# Substitutions in a minibinder against a KTSC domain

The target is a KTSC domain-containing protein from Mesorhizobium.

Target sequence: MPSTVIQSINYDPATRTLSVWFVPSGNRYDFNDVPPQTYAAFRKAWSKGRFFNAFIRDRYSYHLVEQSPSG

Starting binder: NNQKLIYRKMSEREIQEVFEKIFRAVVRILRRRGKLSRYSKDMLLIFADEIFDKLAEEGIPPTEETVEYYLDKILN

Computed backbone of the complex, before any changes:
Amino acid sequence: MPSTVIQSINYDPATRTLSVWFVPSGNRYDFNDVPPQTYAAFRKAWSKGRFFNAFIRDRYSYHLVEQSPSG
Amino acid sequence: NNQKLIYRKMSEREIQEVFEKIFRAVVRILRRRGKLSRYSKDMLLIFADEIFDKLAEEGIPPTEETVEYYLDKILN
């Protein structure tokens, strides 16, 4: 696997939802009740994986988002 | 830096082989502890990625013992 497992991140401030996409699966996980300052720090982190393990993984509830909306 | 030289000279295939070795060790360790079901495969890959990075920084080969040491640092 490559040295980066987190493909991308995004944040919806209206819902306070952090979205994280993983490789190679392409899966998206939505993390609930994430403060905007946590997202800002995550976006700037030198290592997305280390930040995720330290500050996201066990801090916020989350769910896997289904990728096929059109069926 | 001198211990990191081993990791800096690895081909992409060799890097992937080391990563897979670390990933399998993470799975074995968590299964042995009865904790494997707590984590999706995507989360297990993140553990392996951080462990790889730390072993590479230290120039330490991936063994069950070294993988377990850094896994514990992540989970604490």
């Amino acid at each position: 696997m490559p040295s980066t497992v987190i493909q991308s991140i995004n944040y919806d401030p209206a819902t306070r939802t952090l979205s994280v996409w993983f490789v190679p699966s392409g899966n998206r996980y939505d993390f609930n009740d994430v403060p905007p300052q946590t997202y800002a720090a995550f976006r700037k982190a030198w290592s997305k994986g280390r930040f995720f393990n330290a500050f996201i993984r066990d801090r916020y509830s989350y769910h896997l988002v289904e990728q096929s909306p059109s069926g | 830096n001198n211990q990191k030289l081993i990791y800096r000279k690895m081909s992409e295939r060799e890097i992937q082989e080391v990563f897979e070795k670390i990933f399998r060790a993470v799975v074995r360790i968590l299964r042995r502890r009865g904790k494997l079901s707590r984590y999706s495969k995507d989360m297990l890959l993140i553990f392996a990625d951080e462990i790889f990075d730390k072993l590479a920084e230290e120039g330490i080969p991936p063994t069950e013992e070294t993988v377990e040491y850094y896994l514990d640092k992540i989970l604490n």

All structures and binding outcomes here are computed predictions, and none has been measured in an experiment.

## 1. Glu50→Phe

Does Glu50→Phe in the binder favour or disfavour binding? It strongly disfavours predicted binding. Glu50, on the binder's third helix, lies against target Arg50 and hydrogen-bonds to target Asn53. The variant cannot be placed reliably, but a bulky nonpolar ring probably suits these polar partners poorly. The starting design remains the incumbent.

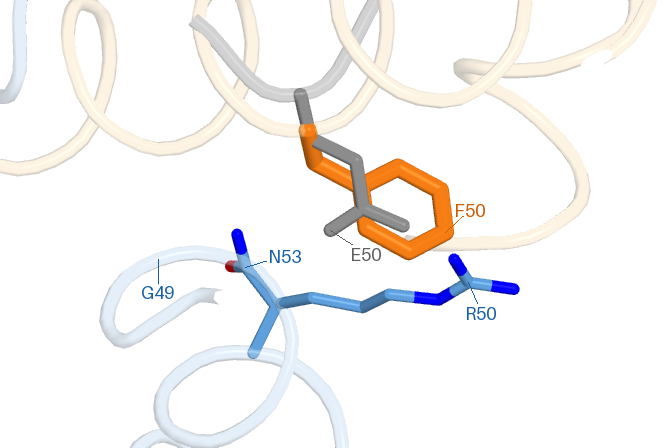
Glu50→Phe near target Gly49, Arg50 and Asn53, with the old side chain gray, the new one orange and target residues blue. Dashes in these pictures mark polar contacts in a single prediction; the discussion ignores those that don't recur across predictions.

## 2. Ser40→Trp/Glu57→Tyr

Should Ser40→Trp/Glu57→Tyr be considered a gain-of-binding variant? No, it is predicted to lose binding. In the incumbent, loop residue Ser40 hydrogen-bonds to target Tyr29, and Glu57 on the third helix forms a salt bridge with target Arg50. The variant's placement is uncertain, and either added bulk or lost charge could be responsible. Neither substitution is kept.

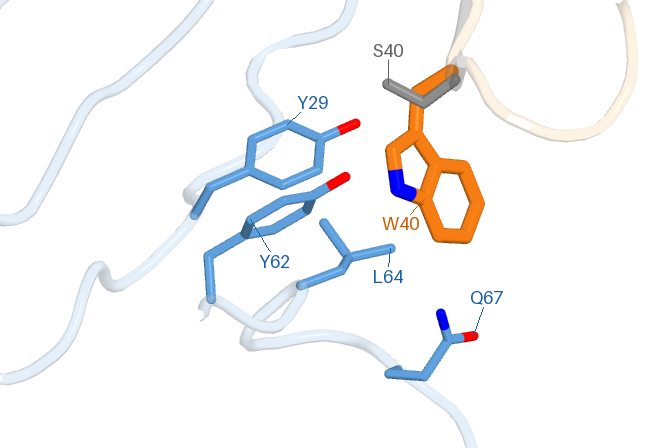
Ser40→Trp near target Tyr29, Tyr62, Leu64 and Gln67.

## 3. Ile46→Val

Will the target be bound less tightly after Ile46→Val? No, much more tightly, according to the prediction. On the third helix, Ile46 touches target Val5, Ile6, Phe22 and Gly49. Valine keeps Phe22 and Gly49, reaches target Phe52, and gains a backbone hydrogen bond to target Asn53. Being one carbon smaller may let the helix settle more comfortably against this largely nonpolar patch. This design becomes the incumbent.

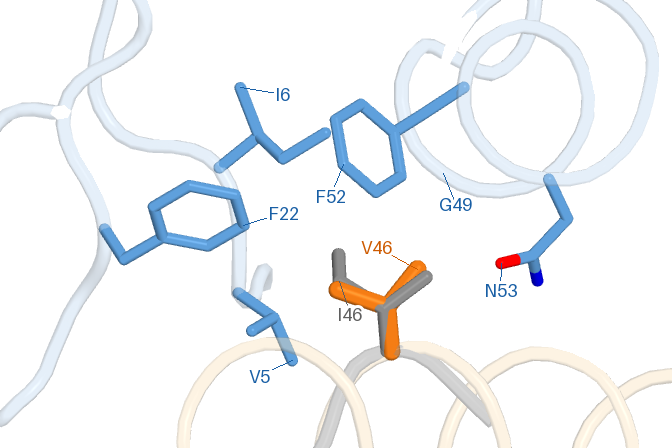
Ile46→Val among target Val5, Ile6, Phe22, Gly49, Phe52 and Asn53.

## 4. Val46→Ala

Does Val46→Ala help or hinder binding? It hinders modelled binding. Alanine retains the backbone hydrogen bond to target Asn53 but gives up the packing against target Phe22, Gly49 and Phe52. Binder Met43 picks up target Arg57, which apparently does not compensate in this sequence. Val46 stays.

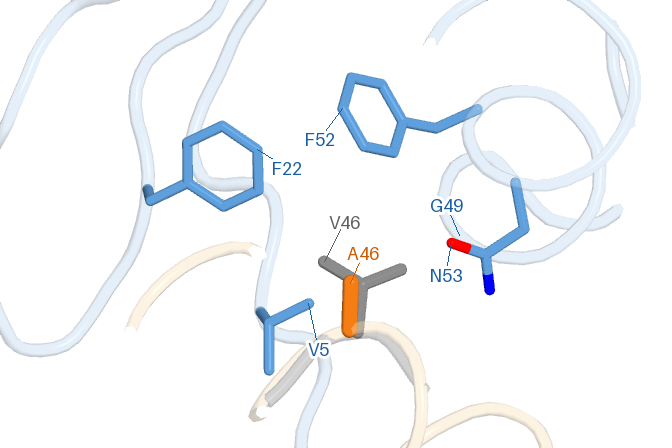
Val46→Ala beside target Phe22, Gly49, Phe52 and Asn53.

## 5. Arg38→Leu/Asp42→Phe

Does Arg38→Leu/Asp42→Phe gain binding? No, the predicted loss is large, and the incumbent stands. Binder loop residue Arg38 only grazes target Tyr62, whereas Asp42 on the third helix rests against target Phe22 and Tyr29 and hydrogen-bonds to target Ser25, Asn27 and Tyr29. No dependable complex emerges for the variant. Phenylalanine's side chain cannot make those bonds, so position 42 is the likelier cause, though it is not tested alone.

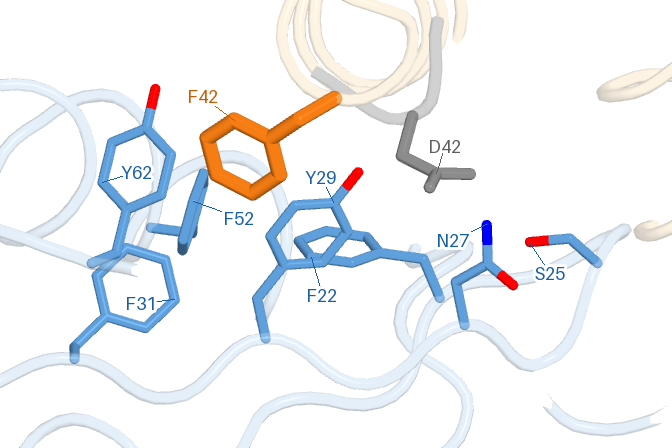
Asp42→Phe facing target Phe22, Ser25, Asn27 and Tyr29.

## 6. Leu45→Phe/Phe47→Tyr

Is the target held less tightly after Leu45→Phe/Phe47→Tyr? Yes, predicted binding weakens, and the pair is dropped. On the third helix, Phe45 keeps leucine's contact with target Val5 and adds Pro24, while Tyr47 keeps target Arg57 but loses Asn53. Binder Glu50 gains packing against target Asn53, but it and Lys54 stop leaning on target Arg50, and binder Val46 leaves target Gly49. This suggests a shifted helix, which either substitution might cause.

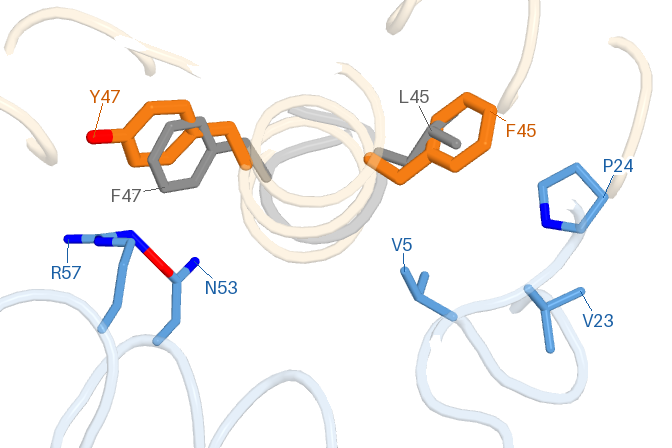
Leu45→Phe/Phe47→Tyr with target Val5, Pro24, Asn53 and Arg57.

## 7. Met43→Phe

Is binding favoured or disfavoured by Met43→Phe? It is favoured in the prediction. Met43, on the third helix, touches target Tyr29, Phe52 and Tyr62. Phenylalanine keeps these and adds target Phe22, Phe31 and Arg57. A broad, rigid ring plausibly fills this aromatic pocket better than a slender, flexible chain. Phe43 joins Val46 in the new incumbent.

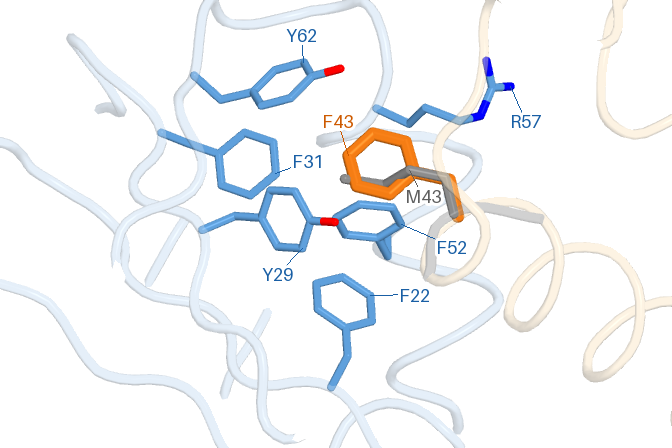
Met43→Phe among target Phe22, Tyr29, Phe31, Phe52, Arg57 and Tyr62.

## 8. Ser40→Ile/Val46→Phe

Is Ser40→Ile/Val46→Phe a gain-of-binding variant? No, computed binding falls sharply, and the design is discarded. Isoleucine lacks the hydroxyl that Ser40 offers target Tyr29. Phenylalanine needs far more room than Val46 takes among target Val5, Phe22, Gly49 and Phe52. Crowding is a reasonable guess, but the variant has no trustworthy bound structure and the substitutions cannot be separated.

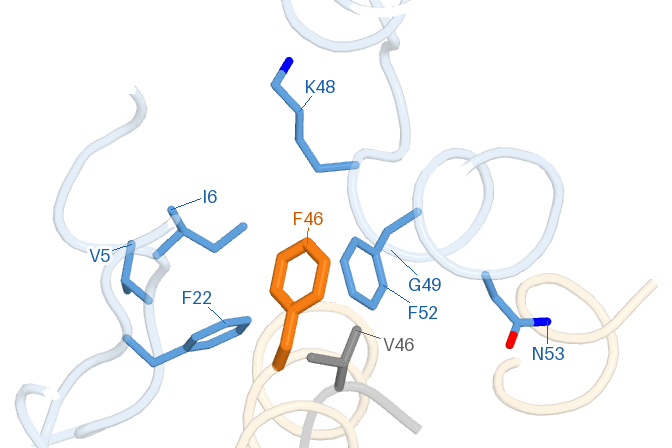
Val46→Phe near target Val5, Phe22, Gly49 and Phe52.

## 9. Phe47→Tyr

Will binding be looser after Phe47→Tyr alone? Yes, it is expected to be. Both rings lie against target Asn53 and Arg57, but with tyrosine the backbone hydrogen bond from binder Val46 to target Asn53 disappears. Accommodating the extra hydroxyl may disturb how the helix sits. Phe47 is retained.

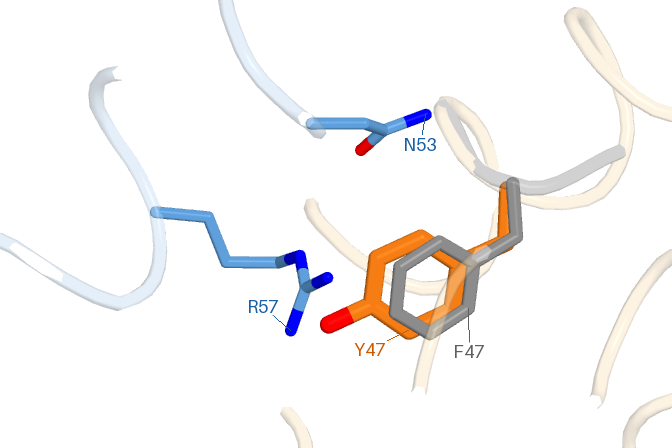
Phe47→Tyr beside target Asn53 and Arg57.

## 10. Ile15→Lys/Val46→Ala

Does Ile15→Lys/Val46→Ala favour or disfavour binding? It favours predicted binding, and both substitutions enter the incumbent. Ile15, on the second helix, has no lasting contact with the target, whereas Lys15 touches target Met1, as binder Phe19 and Phe52 now do too. Ala46 keeps the backbone bond to target Asn53 but sheds valine's packing, and binder Leu45 loses target Val5.

Alanine was unfavourable in design 4, so context matters. With Lys15 and Phe43 present, a small residue at 46 may allow the target's N-terminus to settle against the binder.

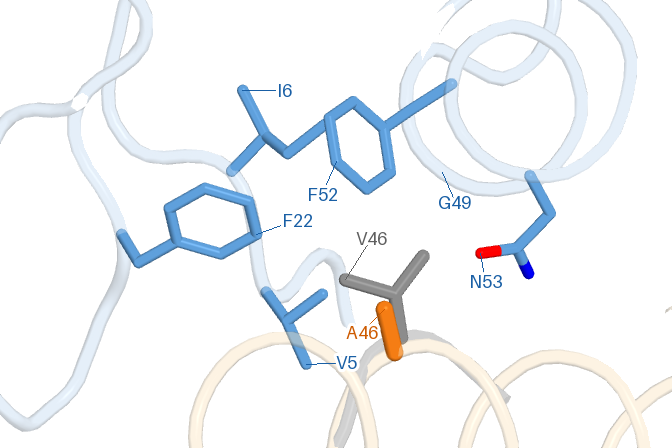
Val46→Ala with target Val5, Ile6, Phe22, Gly49, Phe52 and Asn53.

## 11. Ser40→Pro/Leu44→Lys

Should Ser40→Pro/Leu44→Lys count as a gain in binding? No, predicted binding is about the same, so the incumbent stays. Pro40 trades the hydrogen bond to target Tyr29 for packing against Tyr29 and Tyr62. Position 44, on the third helix, makes no stable target contact either way. Binder Arg38 gains a salt bridge to target Asp58, while binder Tyr39 hydrogen-bonds to that aspartate and meets target Arg57. These additions may simply offset what is lost.

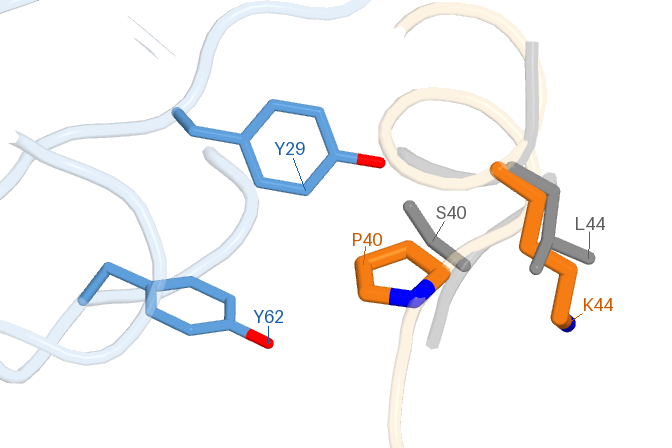
Ser40→Pro/Leu44→Lys with target Tyr29 and Tyr62.

## 12. Ala46→Val

Will the target be bound less tightly after Ala46→Val? Yes, less tightly in the model. Valine recovers contact with target Val5, Phe22, Gly49 and Phe52, but the backbone bond to target Asn53 goes, and binder Phe19 and Phe52 release target Met1. This comparison isolates alanine's benefit in the present sequence and suggests that local packing here competes with contacts elsewhere. Ala46 stays.

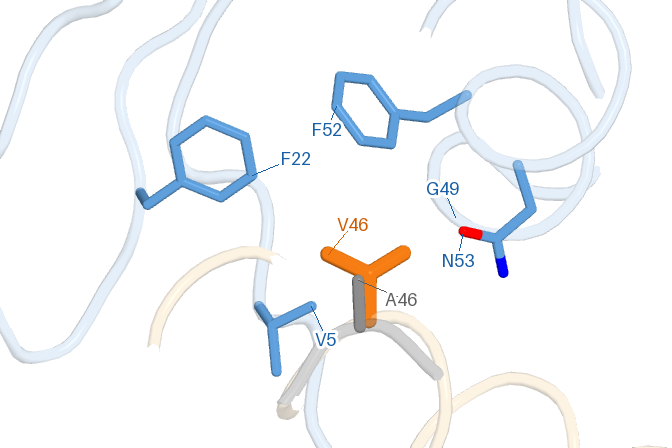
Ala46→Val among target Val5, Phe22, Gly49, Phe52 and Asn53.

## 13. Ile74→Ser

Does Ile74→Ser work for or against binding? It works strongly against predicted binding and is rejected. Ile74, on the fourth helix, rests on target Asn53 and makes a backbone hydrogen bond to target Arg57. Serine keeps that bond and adds another to Arg57, but loses the packing. Binder Phe47 also leaves target Asn53, and binder Phe52 leaves target Met1. Isoleucine's nonpolar bulk seems to support the interface in a way the added bond cannot.

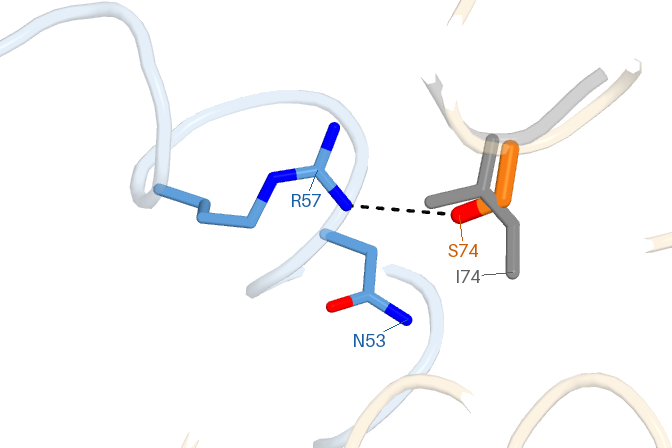
Ile74→Ser next to target Asn53 and Arg57.

## 14. Tyr39→Pro

Does Tyr39→Pro bring a gain in binding? No, it brings a computed loss, and Tyr39 stays. This loop tyrosine only brushes target Arg57. Proline makes no persistent target contact, and binder Phe52 loses target Met1. So faint a direct contact explains little; proline may instead constrain the loop leading into the third helix.

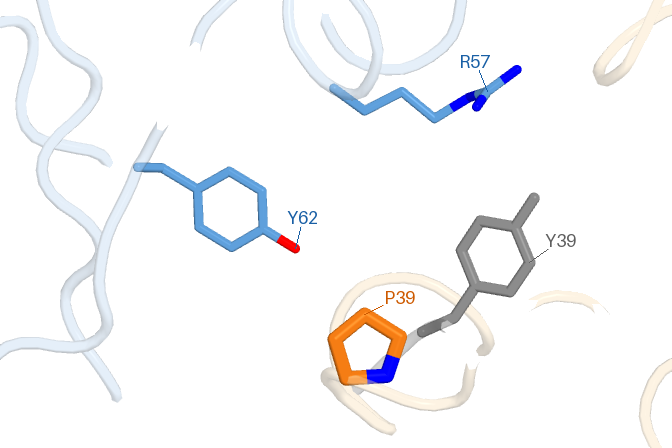
Tyr39→Pro near target Arg57 and Tyr62.

## 15. Ser40→Trp

Is the target held more loosely after Ser40→Trp alone? Yes, predicted binding drops. Tryptophan spreads over target Tyr29, Tyr62 and Leu64 but forfeits the hydrogen bond to Tyr29, while binder Phe19 and Phe52 lose target Met1. Design 11 gives up the same bond at no net cost, so the large ring may be unsettling the wider fit. The incumbent keeps Ser40.

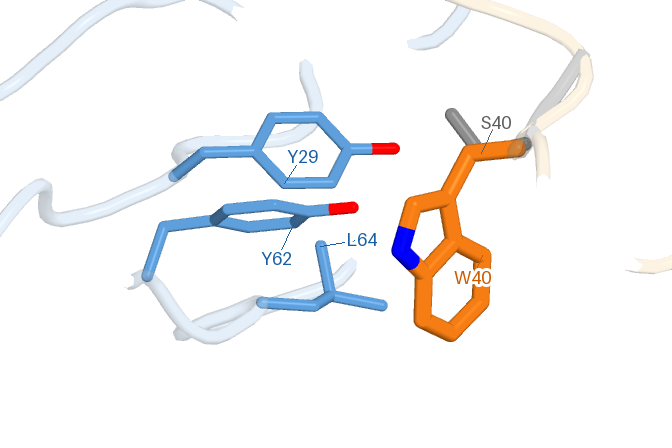
Ser40→Trp beside target Tyr29, Tyr62 and Leu64.

## 16. Phe47→Lys/Glu57→Gln

Does Phe47→Lys/Glu57→Gln favour or disfavour binding? It heavily disfavours modelled binding, and neither substitution is kept. Lysine replaces the ring that lies on target Asn53 and Arg57 with a positive charge, while glutamine cannot preserve the salt bridge to target Arg50. Both changes look ill suited to these arginines, but the bound arrangement is unreliable and their separate effects are unknown.

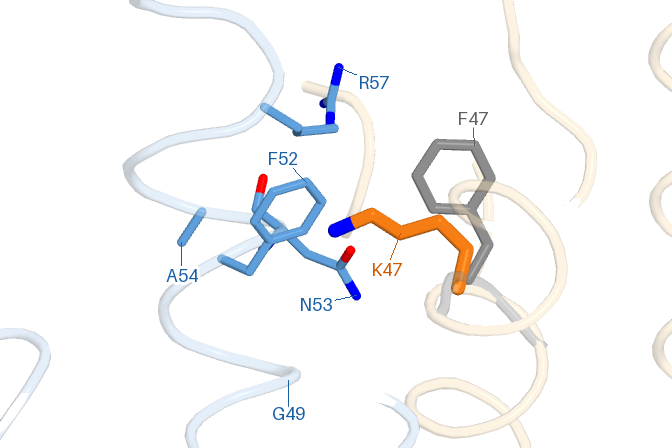
Phe47→Lys, laid onto the earlier design's pose, near target Phe52, Asn53 and Arg57.

## 17. Glu50→Asp/Lys54→Glu

Should Glu50→Asp/Lys54→Glu be considered a gain-of-binding variant? No, it is predicted to lose binding, leaving the incumbent in place. Asp50 keeps glutamate's contacts with target Arg50 and Asn53, and Glu54, a helical turn away, replaces a like-charge pairing with a salt bridge to Arg50. Binder Ala46 gains target Phe52, and binder Asp53 hydrogen-bonds to target Ser47. However, binder Phe19 moves from target Met1 to Val5, and binder Phe43 loses target Phe31. These losses may outweigh the better charge match, though the contacts do not settle the matter.

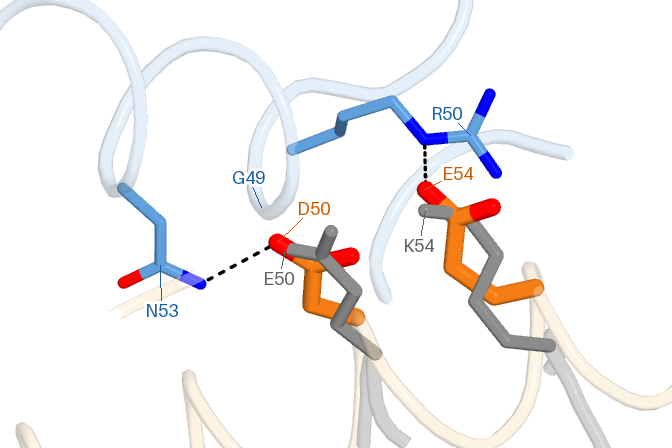
Glu50→Asp/Lys54→Glu with target Gly49, Arg50 and Asn53.

## 18. Phe43→Asp

Will the target be bound less tightly after Phe43→Asp? Yes, far less tightly by prediction, so Phe43 stays. Its ring sits among target Phe22, Tyr29, Phe31, Phe52, Arg57 and Tyr62, whereas the aspartate variant finds no convincing placement. A short, charged side chain would probably leave this pocket underfilled and be costly to bury.

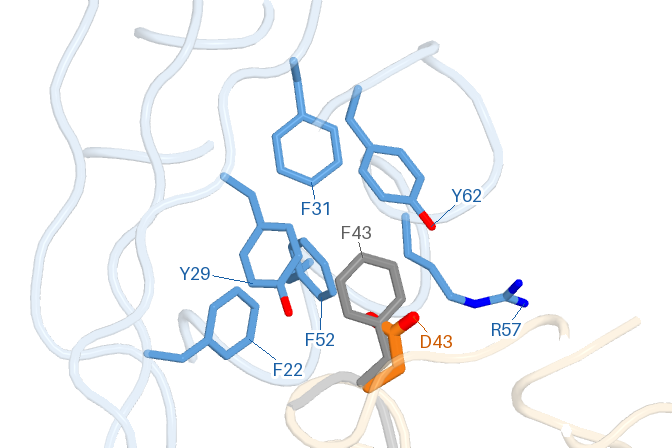
Phe43→Asp, laid onto the earlier design's pose, among target Phe22, Tyr29, Phe31, Phe52, Arg57 and Tyr62.

## What the predictions favour

The best of the series is design 10, which carries Ile15→Lys/Met43→Phe/Ile46→Ala and is predicted to bind far better than the start.

Its sequence: NNQKLIYRKMSEREKQEVFEKIFRAVVRILRRRGKLSRYSKDFLLAFADEIFDKLAEEGIPPTEETVEYYLDKILN

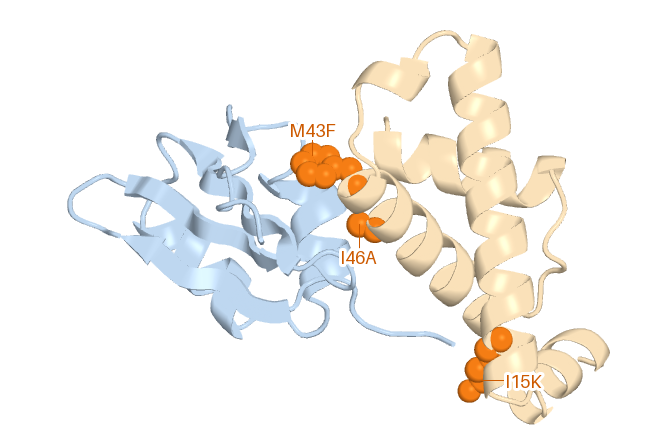
The whole final complex, with the target pale blue, the binder pale orange and side chains that differ from the start as orange spheres.

The predictions favour an interface carried by the binder's third helix. Position 43 does best with phenylalanine in the target's aromatic pocket. Phenylalanine at 47 and the nonpolar bulk of isoleucine at 74, on the fourth helix, suit the surface around target Asn53 and Arg57. Position 46 favours a small side chain, with the choice depending on context: valine alongside Ile15 and Met43, but alanine alongside Lys15 and Phe43, where binder Lys15, Phe19 and Phe52 meet target Met1.

Around this core, the best design keeps its polar partners: Asp42 for target Ser25, Asn27 and Tyr29, Ser40 for target Tyr29, Glu50 for target Asn53, and Glu57 for target Arg50. The case for Asp42 and Glu57 is less direct, since each changes only in a pair, and proline at 40 is tolerated together with Lys44.

The predictions argue against aspartate at 43, tyrosine or probably lysine at 47, serine at 74 and proline at 39. They also disfavour large rings at 40 and 50, and probably at 42 and 46. An extra hydrogen bond, salt bridge or patch of packing is best judged by what happens to the rest of the interface.